The target is a peptidoglycan-binding domain-containing protein from an unclassified Streptomyces.

Target sequence: MRIRTAAAAAMLALASAAGTMTMATPASAAVSCDSYSHFQLTNGGWAEVPTKGSETDNTNCVLGPGNQSVAVVALQNTLNYCYLAPANKTRLALDGDYGAKTKAAVLYAQQQSGAGQDGVFGPQTSSKMKWYGYAQGCAKR

Starting nanobody, the binder, numbered sequentially along its chain: DVQLQASGGGSVQAGGSLRLSCVASQNVEDMINIGWYRQVPGSQRERVALIWAGVAFYAGSVEGRFTISRDNAKNSIYLQMNNLKPEDSAVYYCRATLSGQYWGQGTQVTVSS

Computed backbone of the complex, before any changes:
Amino acid sequence: MRIRTAAAAAMLALASAAGTMTMATPASAAVSCDSYSHFQLTNGGWAEVPTKGSETDNTNCVLGPGNQSVAVVALQNTLNYCYLAPANKTRLALDGDYGAKTKAAVLYAQQQSGAGQDGVFGPQTSSKMKWYGYAQGCAKR
Amino acid sequence: DVQLQASGGGSVQAGGSLRLSCVASQNVEDMINIGWYRQVPGSQRERVALIWAGVAFYAGSVEGRFTISRDNAKNSIYLQMNNLKPEDSAVYYCRATLSGQYWGQGTQVTVSS
């Protein structure tokens, strides 16, 4: 009289139909930025922009949680001056560590720039955001 | 304008040491991004060491062997290079970021095996 509960398990075999997606790890070839390079901005200023390689023009790279590098320092510097300070938000330490605070700041910059809002710095975010040109102020590259 | 004057290059045998100096015409304390680059003929300039917001960063190839430092009273940045290798041979440049980008003239470092 009480055997029915086990029968439900048979349907579950399908639940693991997992289609799975190949979970694709986004091997989208997202190479990490490992350095920065100097880019002229549309206002004539010069900014440190994360790149693959030092003093290259290769912005086809990403920074995300767990990255530790001087490329993250370059990103944090621009986030501070072009996004956080103007909004009266707490600045990041320039520590080169892409942690939760850096991720939140990237998300804010993406919102302000109309970029995809995933908290991951990539080529789209780089092209849409403003960069810190020091005396010239903030402008796109 | 900021003027940067690099010196201290020379010839040394592998395992030796050199100290490069860069004297700035303005207060180095006011510069946020200042450091050392090197270039071998036929290659792009490579960043060797820098101070950014008081924090030092190094290229992996020199970490543990080179030390960047700043002397605000002398408006100078230094690169102490220890345990030099033949692959460290290059022209070394200092650079600063303030209102723009400023480069010193190069100083040659030659490390013989």

Every structure and binding outcome here is a computed prediction, and none has been measured.

## Position 100

Q: What happens with lysine in place of the binder's Gly100, in CDR3?

A: The edit is predicted to be deleterious. Gly100 makes no lasting contact with the target, yet with lysine the complex cannot be modelled reliably. Glycine allows backbone shapes that other residues resist, so the loop may need that freedom. The starting design remains the running best.

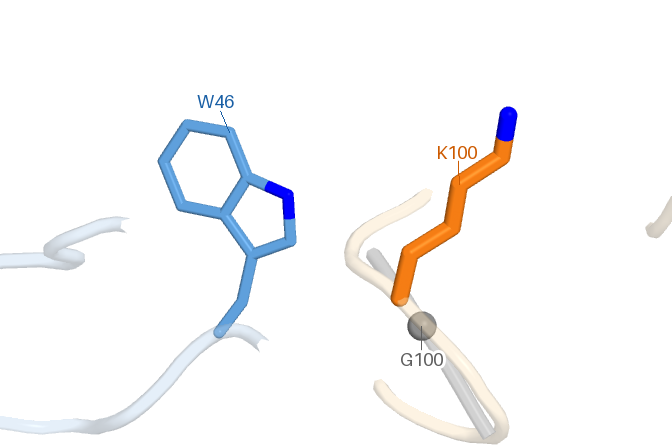
Lysine in place of Gly100 near the target's Trp46, with the old residue in gray, the new one in orange and the target in blue. Dashes in these pictures mark polar contacts in a single prediction; the text counts only contacts that most of the models share.

## Position 95

Q: How does the binder fare with asparagine in place of Arg95, in CDR3?

A: This edit is predicted to be strongly beneficial. Arg95 hydrogen-bonds to the target's His38 and rests against it, whereas the shorter, uncharged asparagine only grazes it. Further along the loop, the binder's Ser99 gains a backbone-to-backbone hydrogen bond with the target's Ala135. Removing the long arginine may let CDR3 settle into a better position. This variant becomes the running best.

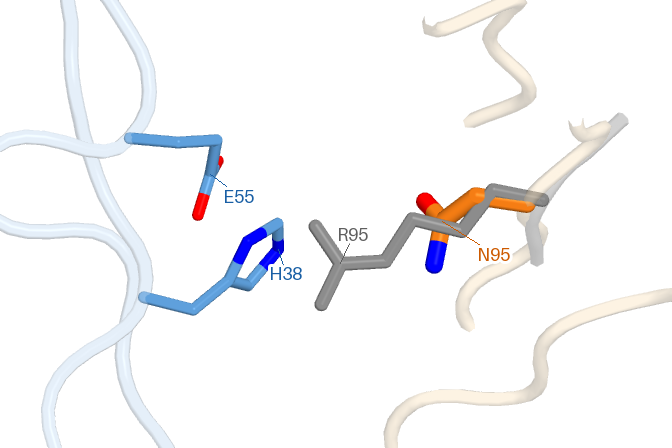
Asparagine in place of Arg95, with the target's His38 and Glu55.

## Positions 32 and 50

Q: What about threonine in place of Ile32, in CDR1, and methionine in place of Leu50, in CDR2?

A: Together they are predicted to be strongly deleterious. Threonine keeps isoleucine's packing against the target's Tyr134 and adds a hydrogen bond to it. The flexible methionine, however, gives up most of leucine's contact with the target's Tyr36. The binder also loses the Ser99 backbone bond and one from its Arg47 backbone to the target's Ser54. Neither edit can be blamed alone, and neither is kept.

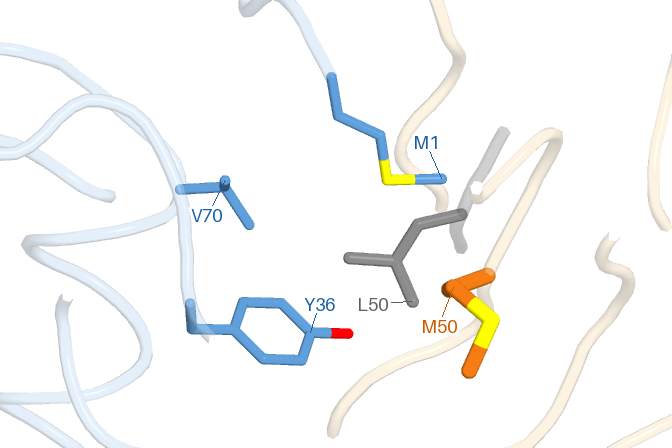
Methionine in place of Leu50, with the target's Met1, Tyr36 and Val70.

## Position 57

Q: What does leucine in place of Phe57, in CDR2, do?

A: It is predicted to be highly deleterious. Phe57 lies against Val70 on a target helix, and with leucine no dependable binding arrangement emerges. Both residues are hydrophobic, so the patch probably needs the reach or flat face of an aromatic ring. Phenylalanine stays.

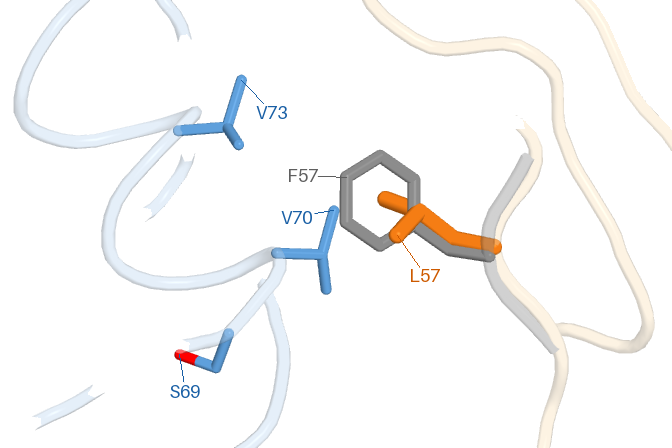
Leucine in place of Phe57, laid onto the earlier design's pose, with the target's Ser69, Val70 and Val73.

## Position 98

Q: How does phenylalanine in place of Leu98, in CDR3, turn out?

A: The swap is predicted to be deleterious. Both side chains merely brush the target's Tyr134, so the ring finds no new partner, although the binder's Gln101 gains packing on the target's Trp46. The contacts do not explain the decline. The running best keeps leucine.

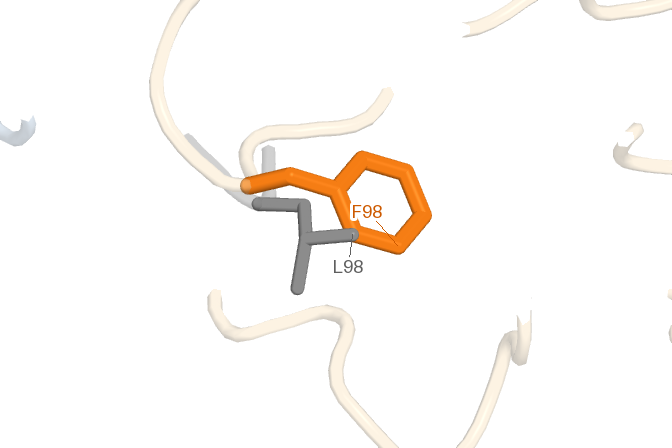
Phenylalanine in place of Leu98, with no target residue close enough to be drawn.

## Position 32

Q: What follows from alanine in place of Ile32?

A: Alanine is predicted to be beneficial. Its methyl group still packs against the target's Tyr134, as isoleucine does, while the binder's Gln101 loses a hydrogen bond to the target's Glu48. No added contact accounts for the gain, though a compact side chain may sit more easily against the ring. Ala32 joins Asn95 in the running best.

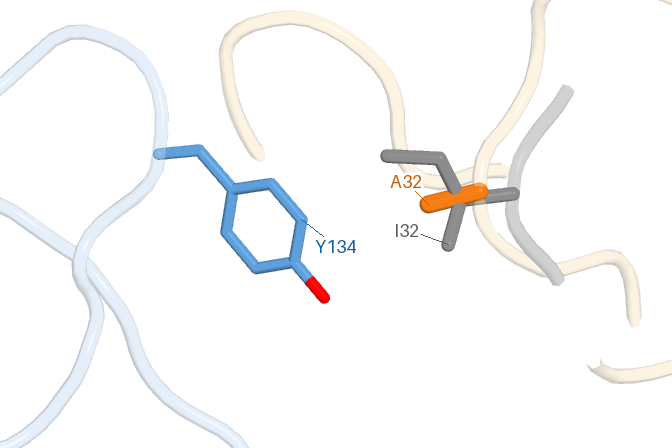
Alanine in place of Ile32, with the target's Tyr134.

## Position 50

Q: What is the effect of phenylalanine in place of Leu50?

A: This variant is predicted to be severely deleterious. Leucine packs against the target's Tyr36, but phenylalanine hardly reaches it, and the binder shifts on the target. Hydrogen bonds form elsewhere, while Phe57 leaves the target's Val70 and the binder's Arg47 and Ser99 lose their backbone bonds. The site seems to need leucine's branched shape as well as its hydrophobicity. The edit is dropped.

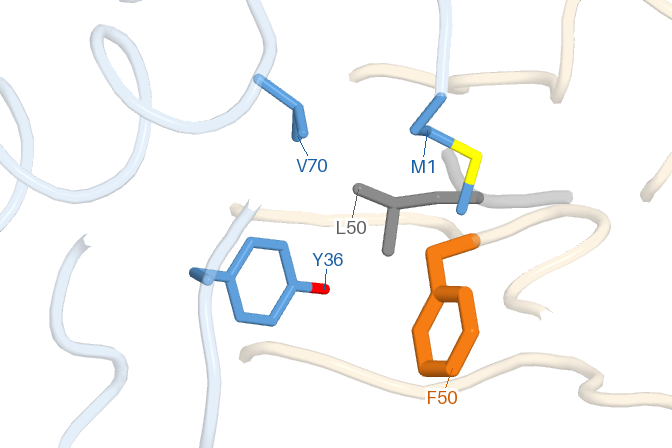
Phenylalanine in place of Leu50, with the target's Met1, Tyr36 and Val70.

## Positions 32 and 50

Q: What if glycine goes in place of both Ala32 and Leu50?

A: The pair is predicted to be strongly deleterious. Packing on the target's Tyr134 fades at position 32, and position 50 no longer holds the target's Tyr36. The binder's Asn33 gains contacts with Tyr36 and the target's Glu48, but the Ser99 backbone bond goes. Lost nonpolar surface or a looser backbone could be responsible, at either position. The running best is unchanged.

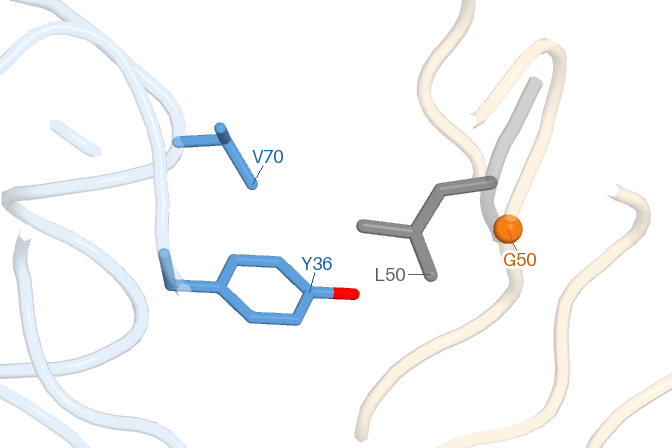
Glycine in place of Leu50, with the target's Tyr36 and Val70.

## Position 101

Q: How does tyrosine in place of Gln101, in CDR3, compare?

A: Tyrosine is predicted to be highly deleterious. Like glutamine, it packs on and hydrogen-bonds to the target's His38, and it also reaches the target's Trp46 and bonds to Glu55. Yet the binder's Arg47 and Ser99 lose their backbone bonds, and Phe57 comes off the target's Val70. The rigid ring may win its local contacts by unseating the rest of the interface. Glutamine is retained.

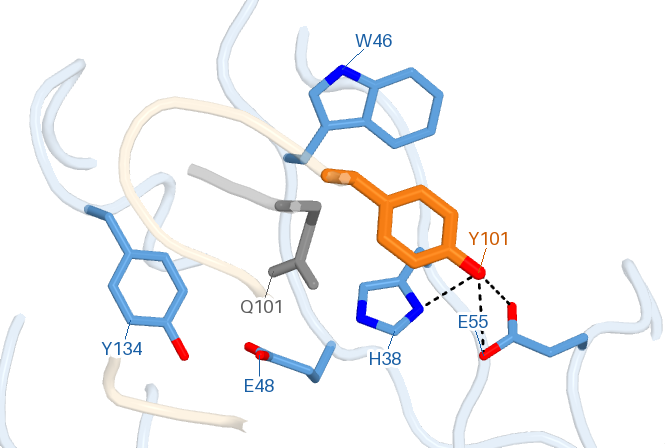
Tyrosine in place of Gln101, with the target's His38, Trp46, Glu48, Glu55 and Tyr134.

## Positions 50 and 53

Q: What comes of glutamine in place of Leu50 and serine in place of Ala53, both in CDR2?

A: The combination is predicted to be strongly deleterious. Glutamine preserves packing on the target's Tyr36 and adds a hydrogen bond. Serine trades alanine's packing on the target's Leu94 for glancing contact with it, Asn77 and Tyr81. The binder's Phe57 packing and Ser99 backbone bond both disappear. Polar groups may suit these nonpolar contacts poorly, though the edits cannot be separated. Both are discarded.

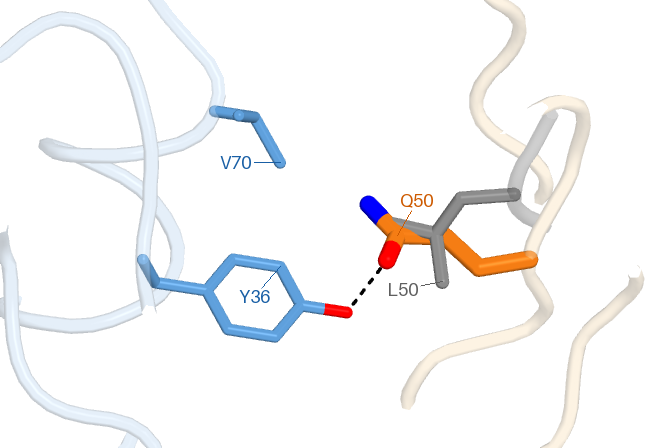
Glutamine in place of Leu50, with the target's Tyr36 and Val70.

## Positions 99 and 101

Q: What happens with aspartate in place of Ser99 and arginine in place of Gln101?

A: These edits are predicted to be very deleterious together. Aspartate lacks serine's backbone bond to the target's Ala135 and makes no stable contact instead. Arginine packs on the target's His38 and Trp46 but loses glutamine's hydrogen bond to His38. Neither new charge finds a salt bridge, which may contribute. Neither edit carries forward.

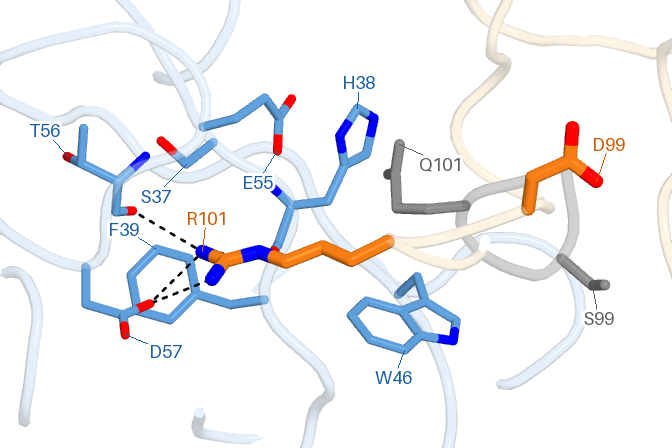
Aspartate in place of Ser99 and arginine in place of Gln101, with the old binder laid onto the new pose near the target's His38, Trp46 and Glu55.

## Positions 57 and 101

Q: What about tryptophan in place of Phe57 and methionine in place of Gln101?

A: This pairing is predicted to be beneficial. Where phenylalanine rests on the target's Val70, tryptophan's broader ring covers Ser69, Val70, Val73 and Gly96. Methionine gives up glutamine's hydrogen bond to the target's His38 but packs against both it and Trp46. Either could supply the gain, and both enter the running best.

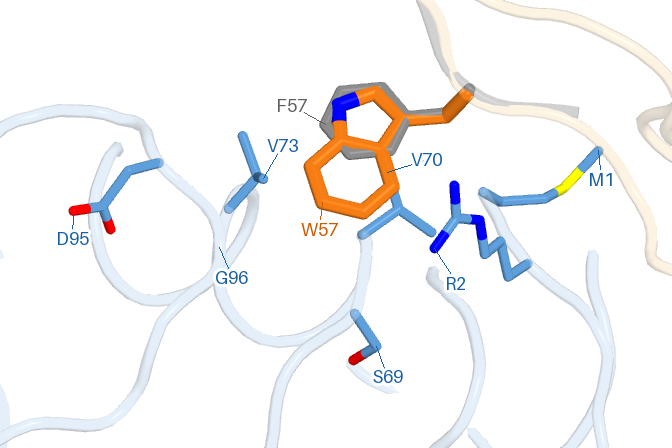
Tryptophan in place of Phe57, with target residues including Ser69, Val70, Val73 and Gly96.

## Position 57

Q: With Met101 present, what does phenylalanine in place of Trp57 do?

A: The reversal is predicted to be strongly deleterious. Phenylalanine packs on the target's Val70 and Val73 but misses Ser69 and Gly96, and the binder's Ser99 backbone bond is lost. This isolates tryptophan's contribution, which probably comes from its wider coverage, and gives no sign that Met101 helps alone. Trp57 stays.

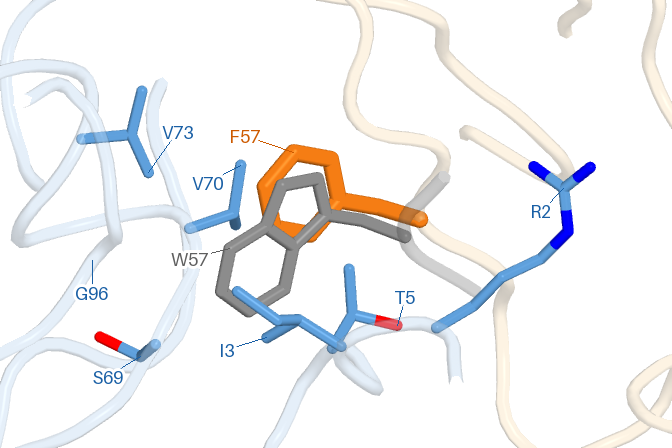
Phenylalanine in place of Trp57, with target residues including Ser69, Val70, Val73 and Gly96.

## Position 53

Q: How does the binder respond to phenylalanine in place of Ala53?

A: The larger residue is predicted to be highly deleterious. It keeps alanine's contact with the target's Leu94 and extends to Tyr134. Hydrogen bonds appear elsewhere, but the binder's Ser99 lets go of the neighbouring target residue, Ala135. Bulk here may disturb how CDR3 meets the target. The running best keeps alanine.

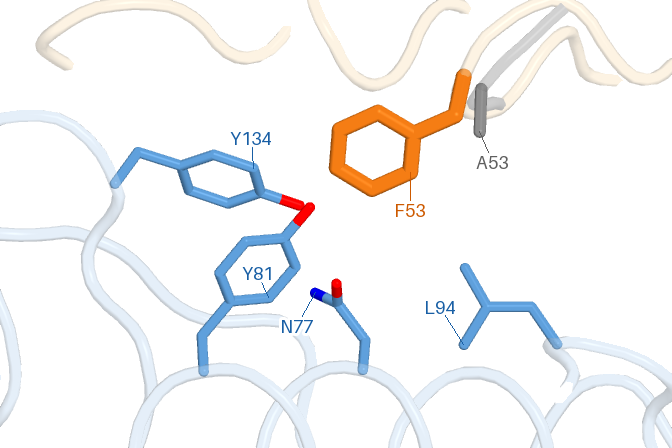
Phenylalanine in place of Ala53, with the old binder laid onto the new pose beside the target's Asn77, Tyr81, Leu94 and Tyr134.

## Position 52

Q: What results from arginine in place of Trp52, in CDR2?

A: Arginine is predicted to be severely deleterious. Trp52 bridges the target's strand residues Tyr36 and Glu48 and its helix residues Val73, Ala74 and Asn77. With arginine, no trustworthy complex is modelled. Although it could in principle pair with Glu48, a flexible, charged chain probably cannot replace that broad ring. Tryptophan remains.

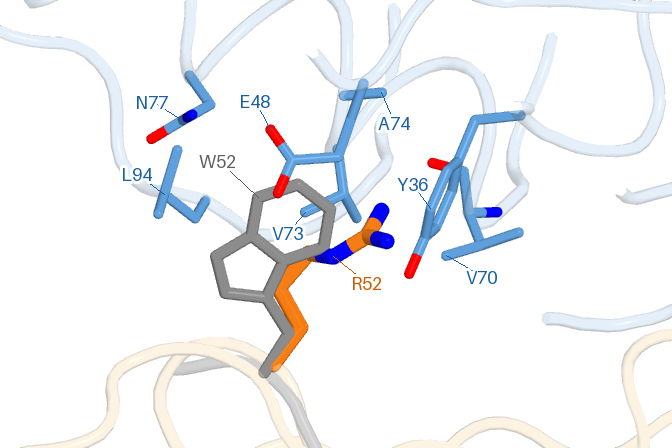
Arginine in place of Trp52, laid onto the earlier design's pose, with target residues including Tyr36, Glu48, Val73, Ala74 and Asn77.

## Position 99

Q: What does phenylalanine in place of Ser99 bring?

A: It is predicted to be deleterious. Serine's backbone bond to the target's Ala135 gives way to faint contact with Ala135 and Tyr134. As aspartate also lacks this bond, small, neutral serine may best allow the loop to line up. The edit is not kept.

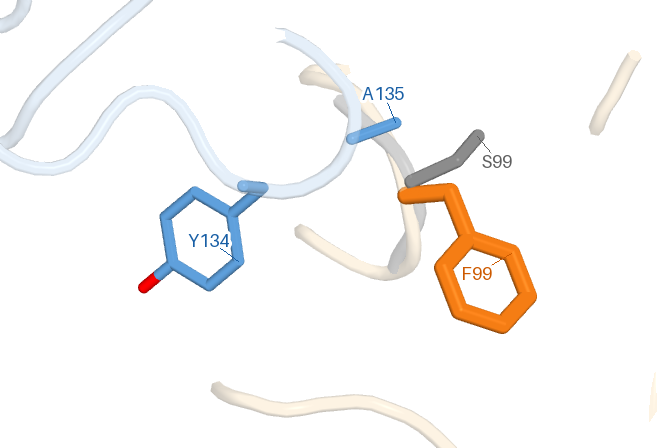
Phenylalanine in place of Ser99, with the target's Tyr134 and Ala135.

## What the target wants

The best design overall carries Ala32, Asn95, Trp57 and Met101. It has a confidently modelled interface and is predicted to bind far better than the start.

Final sequence: DVQLQASGGGSVQAGGSLRLSCVASQNVEDMANIGWYRQVPGSQRERVALIWAGVAWYAGSVEGRFTISRDNAKNSIYLQMNNLKPEDSAVYYCNATLSGMYWGQGTQVTVSS

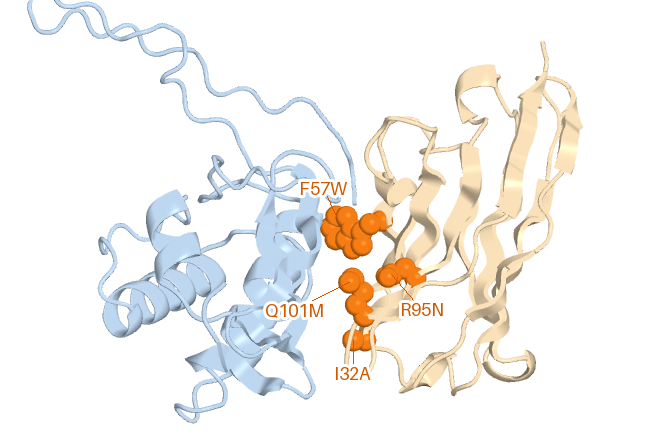
The final complex, with the target in pale blue, the binder in pale orange and the side chains that differ from the start as orange spheres.

The predictions favor broad aromatic rings in CDR2: Trp52 between the target's strands and helix, and Trp57 over the target's Val70 and Val73. Beside them, they favor the binder's Leu50 against the target's Tyr36, and small nonpolar residues at binder positions 53 and 32, against the target's Leu94 and Tyr134.

In CDR3, they favor asparagine over arginine at 95, along with Leu98, Gly100 and Ser99, whose backbone bond to the target's Ala135 is missing from many poorer variants. Met101 is accommodated against the target's His38 and Trp46, with no separate benefit shown. The framework's Arg47, never edited, bonds to the target's Ser35 and Tyr36 and forms a salt bridge with Glu55.

The predictions argue against replacing either CDR2 tryptophan or Leu50, putting bulky rings at 53, 98, 99 or 101, and adding charge at 52 or 100. Above all, they disfavor gaining local contacts at the expense of the CDR2 packing or the CDR3 backbone bond.